# A Nanobody against a Cyanovirin-N Domain: One Interface, Edit by Edit

The target is a cyanovirin-N domain-containing protein from Sordariomycetes, a class of fungi. Domains of this family are best known for binding sugars.

Target sequence: MKSSGLISTLMAAALLPAAQATWCQFFYDDHCSNSASGSTNFDCANNNIFPNNGGYVKCHRTKANHQACQVHRCPDGSCTTGKTYNVLADESCINLEGAGPYYQLHIS

The binder is a nanobody, numbered sequentially along its chain rather than by an antibody scheme.

Starting design: QVQLQESGGGLVQAGGSLRLSCVASGRSISDDSMVWFRQAPGKERKFVAAIDGGRTYYAESVKGRFTISRDNAKNTVHLQMNSLKPEDTAVYYCHSVNEALLESYWGKGTQVTVSS

All structures here, and all gains, losses and neutral results, are computed estimates; none was measured in a laboratory.

In the starting model, the nanobody sat on a mostly loop-built surface of the target. Around the target's Y28 gathered the binder's S33, by hydrogen bond, and F47, A50 and Y57, by packing; Y57 also reached N34. Framework F37 packed on the target's N53 and A99, and V35 on N53. From CDR3, H95 hydrogen-bonded to N53 and packed against N53 and P101, V97 and S104 lay against P51, and E99 rested on S37. This was the first template.

## 1. S104H

S104 sits late in CDR3, and the edit replaced its small hydroxyl side chain with an imidazole ring. The edit was predicted to be strongly damaging, so the template stayed. S104 had packed on the target's P51; with H104 the model found no trustworthy placement of the binder. The larger ring may have fitted poorly among the neighbouring side chains of this template.

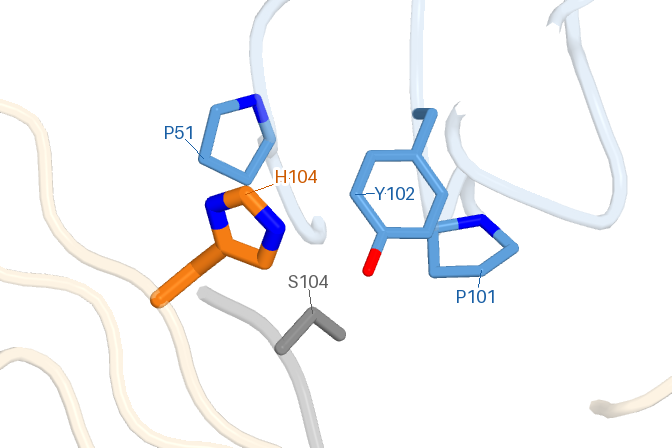
Close-up of S104H, with the old side chain gray, the new one orange and the target's P51, P101 and Y102 blue. Throughout, dashed lines are the polar contacts of just the one model drawn; the text counts only contacts that most of the models share.

## 2. Y57W and L102F

This design enlarged an aromatic residue in CDR2 and exchanged a CDR3 leucine for phenylalanine. The modelled interaction became much weaker, and the template was kept. Y57 had packed on the target's Y28 and N34, while L102 only grazed P51. Neither contact survived in a reliable model. Added bulk is a possible cause, but the pair cannot be separated.

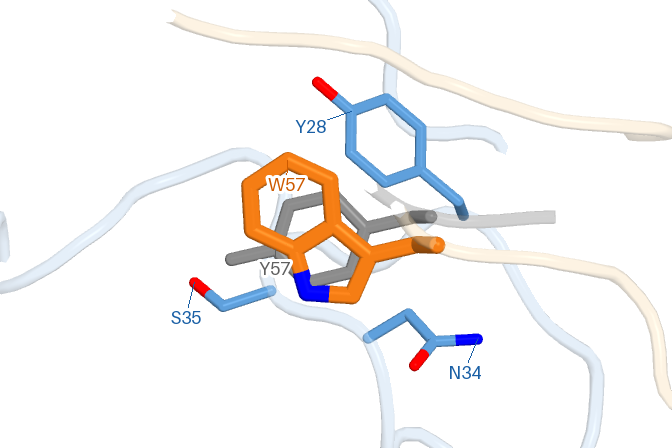
Close-up of Y57W, with the target's Y28, N34 and S35.

## 3. Y58F and S104F

Here Y58, in CDR2, lost its hydroxyl, and S104 became a phenylalanine. A large loss was predicted, and the template did not change. Y58 had no lasting contact with the target, whereas S104 packed on P51; the new design gave no dependable interface. The big hydrophobic ring at 104 is the likelier problem, though the two edits were not tested apart.

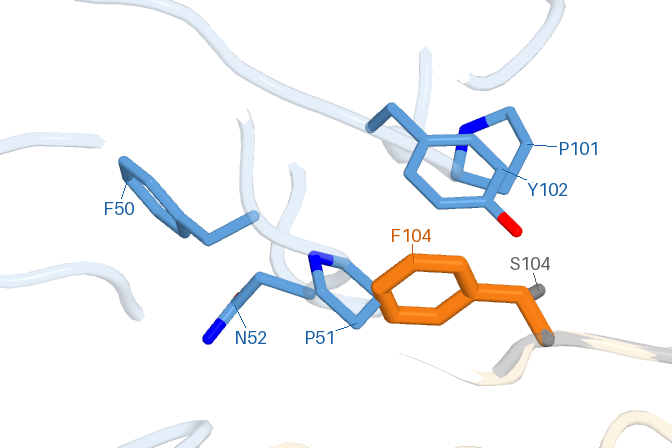
Close-up of S104F, laid onto the earlier design's pose, with the target's F50, P51, N52, P101 and Y102.

## 4. V35W and V97M

Two valines were enlarged, one in CDR1 and one in CDR3. The result was expected to be a far weaker binder, and the template stood. V35 had packed on the target's N53 and V97 on P51, and neither arrangement was recovered with confidence. Tryptophan is much larger than valine, so crowding at 35 is plausible, but the share owed to V97M is unknown.

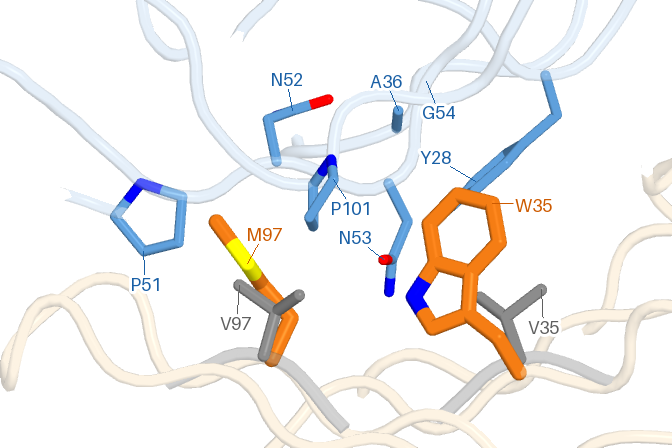
Close-up of V35W and V97M, laid onto the earlier design's pose, with the target's Y28, A36, P51, N52, N53, G54 and P101.

## 5. D52T and V97P

One edit removed a negative charge from CDR2; the other put a proline into CDR3. Together they were predicted to be severely damaging, leaving the template as it was. D52 made only slight contact with the target's Y28 and A36, while V97 packed on P51. The model lost its firm placement. Proline has a more restricted shape than valine, which may have disturbed the loop.

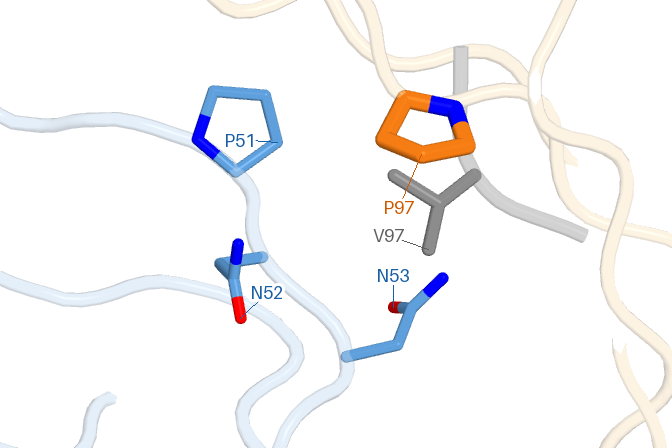
Close-up of V97P, with the target's P51, N52 and N53.

## 6. H95S and E99Q

Both edits fell in CDR3: a ring gave way to a small hydroxyl, and an acid to its neutral amide. The pair was predicted to be advantageous, and the design became the new template. S95 kept the hydrogen bond to the target's N53 but gave up the packing on N53 and P101. E99 had rested on S37; the side chain of Q99 instead hydrogen-bonded to the backbone of P51. L102 now packed on P51, while S33 lost its hydrogen bond to Y28. A neutral amide can hydrogen-bond without bringing a charge to the surface, which may have helped, though the credit belongs to the pair.

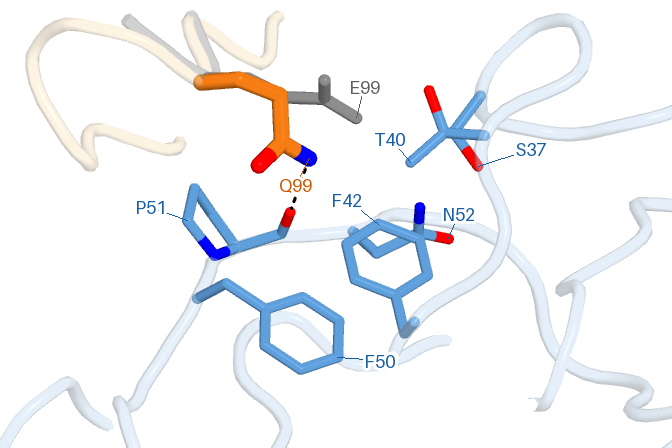
Close-up of E99Q, with the target's S37, T40, F42, F50, P51 and N52.

## 7. G54D

This edit gave CDR2 a negative charge where there had been no side chain. It was predicted to be tolerated, with essentially no change, and the template was retained. Neither G54 nor D54 held a steady contact with the target, which fits the neutral result.

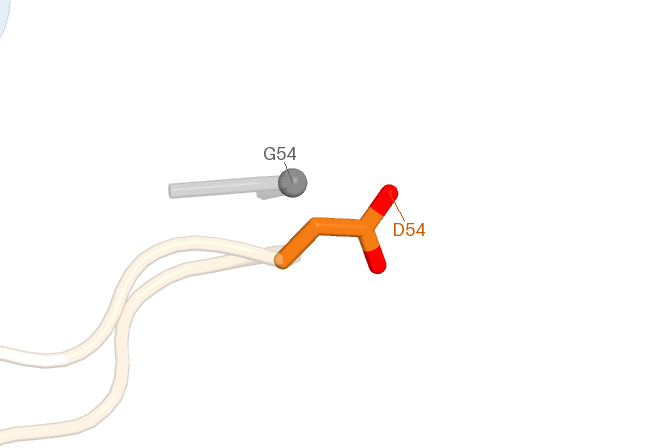
Close-up of G54D, where no target residue is close enough to be drawn.

## 8. D52T, R55K, N98I and L102A

Two CDR2 and two CDR3 positions changed at once. The modelled interaction weakened greatly, and the template held. D52 had lightly touched the target's G38, R55 touched nothing steadily, N98 brushed P51, and L102 packed on P51. No reliable interface remained. Cutting leucine back to alanine removes hydrophobic surface facing that proline, a reasonable partial cause among four edits.

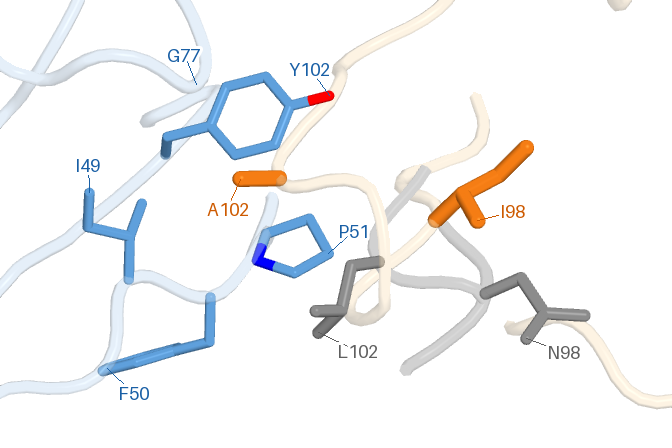
Close-up of N98I and L102A, laid onto the earlier design's pose, with the target's I49, F50, P51, G77 and Y102.

## 9. S96A and N98G

Two polar CDR3 side chains were trimmed. This was expected to hurt badly, so the template went on unaltered. S96 had only lightly met the target's N53, and N98 only lightly met P51, yet the model lost its secure placement. Such small contacts do not explain so large a predicted loss.

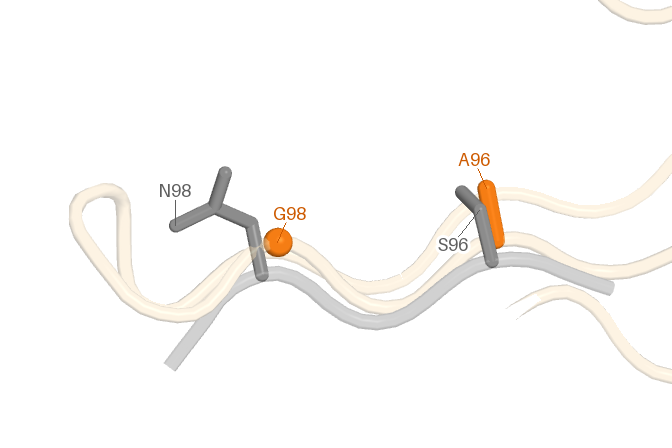
Close-up of S96A and N98G, where no target residue is close enough to be drawn.

## 10. R55Q, L102Q, E103V and S104Y

One CDR2 edit joined three in a row near the end of CDR3. The outcome was a large predicted loss, with no change of template. L102 had packed on the target's P51 and S104 on Y102; E103 had slight contact with both, and R55 had none. All of this gave way to an uncertain model. A polar amide replacing leucine against proline is one likely weakness, but four edits share the blame.

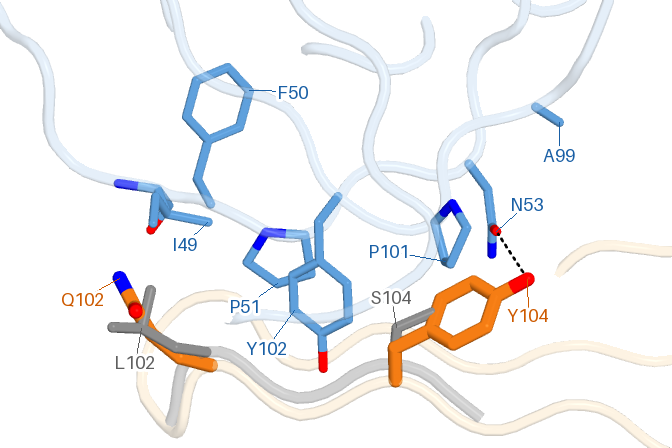
Close-up of L102Q and S104Y, with the target's I49, F50, P51, N53, A99, P101 and Y102.

## 11. S33I and E103K

A CDR1 serine became a greasy isoleucine, and a CDR3 acid became a base. The design was expected to be a weaker binder, and the template was not replaced. I33 lightly touched the target's Y28 and A36, where S33 had touched only Y28; K103 kept the slight contacts of E103 with P51 and Y102. F37 gained packing on Y28 and S104 a hydrogen bond to N53, but Y57 lost its packing on N34. These mixed contacts do not settle the cause.

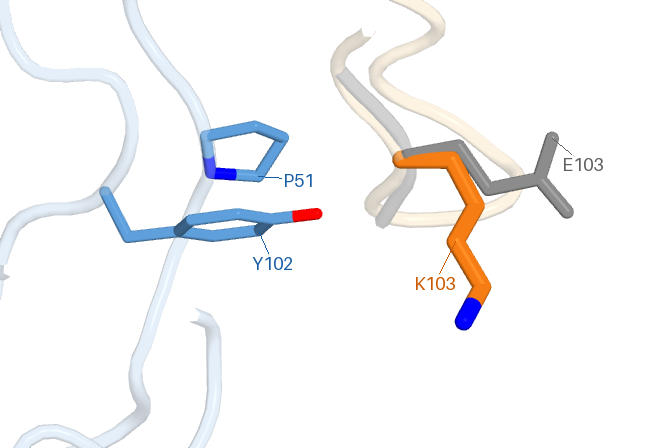
Close-up of E103K, with the target's P51 and Y102.

## 12. V35I

This single edit slightly lengthened the CDR1 side chain. It was predicted to be damaging, though not drastically, and the template remained. V35 and I35 both packed on the target's Y28, while V97 lost its packing on N52. The contacts explain little; the extra bulk may simply have been unwelcome.

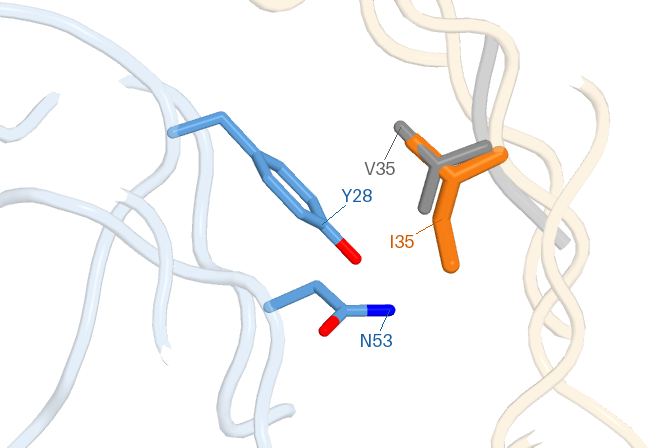
Close-up of V35I, with the target's Y28 and N53.

## 13. S33N, G54D, Y58F and S104H

This design combined edits in all three CDRs, two of them (G54D and S104H) already seen alone. It was expected to be a stronger binder and became the template. H104 packed on the target's P51, P101 and Y102 and hydrogen-bonded to N53, where S104 had packed only on Y102. N33 added a light touch on A36 to that on Y28, F58 kept the slight contact of Y58 with N34, and D54 touched nothing. V97 lost its packing on N52. Imidazole can both pack and hydrogen-bond, which suits these neighbours, but the contacts do not show why H104 failed in the first template, and the gain belongs to the group.

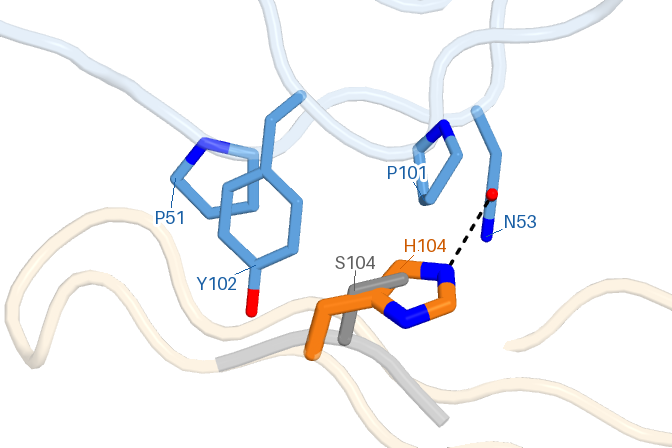
Close-up of S104H, with the target's P51, N53, P101 and Y102.

## 14. V35F, D52S, F58H and L102A

Four positions across the three CDRs changed here. A large loss was predicted, and the template carried over. V35 had packed on the target's Y28 and N53, and L102 on P51; D52 and F58 made only slight contacts, with G38 and N34. None was reproduced reliably. Extra bulk at 35 and lost hydrophobic surface at 102 may both have contributed.

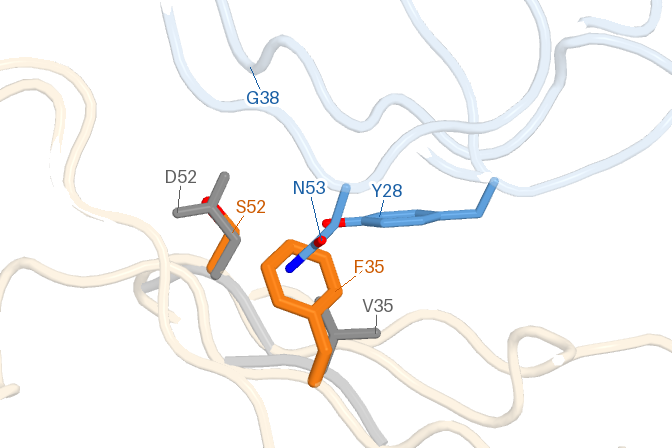
Close-up of V35F and D52S, laid onto the earlier design's pose, with the target's Y28, G38 and N53.

## 15. V97D and L102Y

In CDR3, a valine became an acid and a leucine became a tyrosine. The modelled interaction grew far weaker, so the template persisted, even though many contacts remained. Y102 packed on the target's I49, F50 and P51, more than L102 had, and Q99 gained packing on F42. D97, however, only lightly touched P51, N52 and N53, where V97 had packed on P51 and N53. A charge is a poor substitute for a hydrophobic side chain against proline, which may have outweighed the gains.

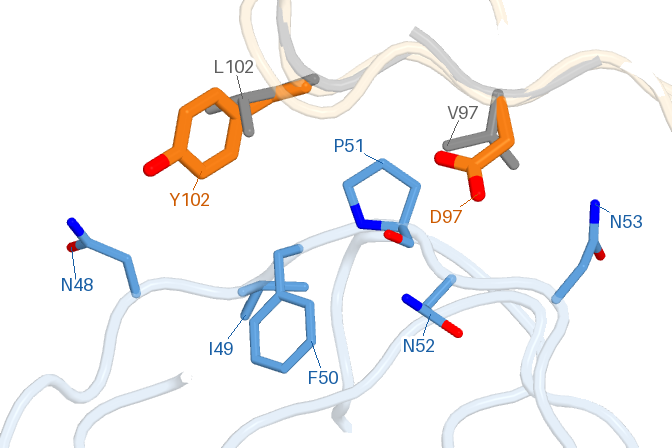
Close-up of V97D and L102Y, with the target's N48, I49, F50, P51, N52 and N53.

## 16. F58N and V97N

Both edits exchanged a hydrophobic side chain for a polar amide, one in CDR2 and one in CDR3. They were predicted to be highly damaging together, and the template was unchanged. F58 had lightly touched the target's N34, while V97 packed on P51 and N53; no convincing interface was left. Lost hydrophobic contact at 97 is the likelier cause, given how little F58 touched.

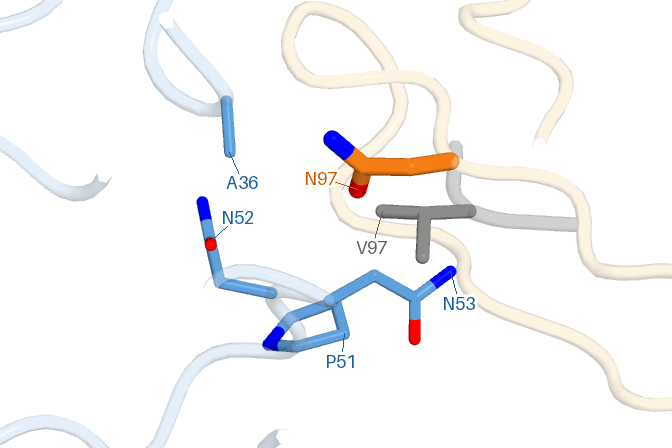
Close-up of V97N, with the target's A36, P51, N52 and N53.

## 17. V35N

This single edit placed the same kind of amide in CDR1. It was predicted to be advantageous, and the design replaced the template. N35 kept the packing of V35 on the target's Y28 and N53 and added hydrogen bonds to both, while L102 gained packing on F50. An amide close in size to valine could add polar contacts without much extra bulk.

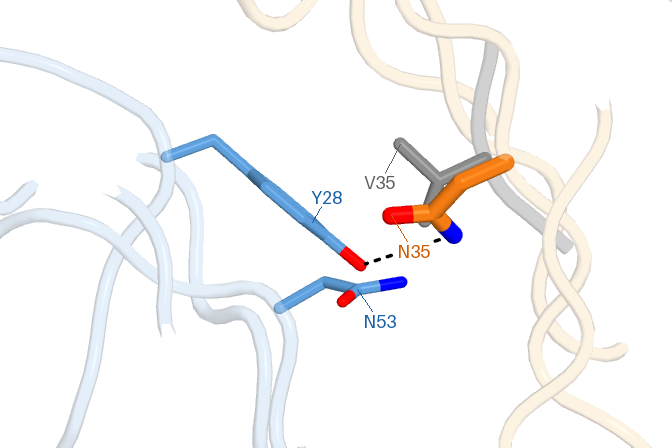
Close-up of V35N, with the target's Y28 and N53.

## The final design

The last template was the best overall, and is expected to be a far stronger binder than the starting design.

Final design: QVQLQESGGGLVQAGGSLRLSCVASGRSISDDNMNWFRQAPGKERKFVAAIDGDRTYFAESVKGRFTISRDNAKNTVHLQMNSLKPEDTAVYYCSSVNQALLEHYWGKGTQVTVSS

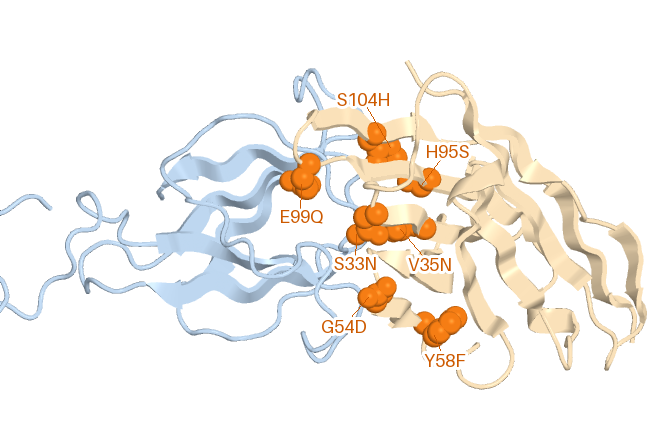
The whole final complex, with the target pale blue, the binder pale orange and the side chains that differ from the start shown as orange spheres.

## What this target wants from a binder

The predictions favor a binder that pairs hydrophobic packing with well-placed polar groups. At 35, the clearest lesson, a compact amide reaching the target's Y28 and N53 did best; isoleucine alone was worse, and designs with tryptophan or phenylalanine there failed. Around Y28, F47, A50 and Y57 supplied the packing, and the one design that altered Y57 fared badly.

In CDR3, the predictions favor keeping V97 and L102 hydrophobic against the target's P51. Every replacement at either position came in a losing design, but always with other edits, so the advice is firm only as a pattern. S95 and Q99 arrived together and offered hydrogen bonds to N53 and to the backbone of P51. Position 104 depended on context: histidine failed in the first template but served in a later one, bridging N53, P101 and Y102, while phenylalanine and tyrosine appeared only in losing groups.

Position 54 looked free to vary. What to avoid, on these predictions, is bulk at 35, charge or polarity at 97, and a shortened or polar side chain at 102.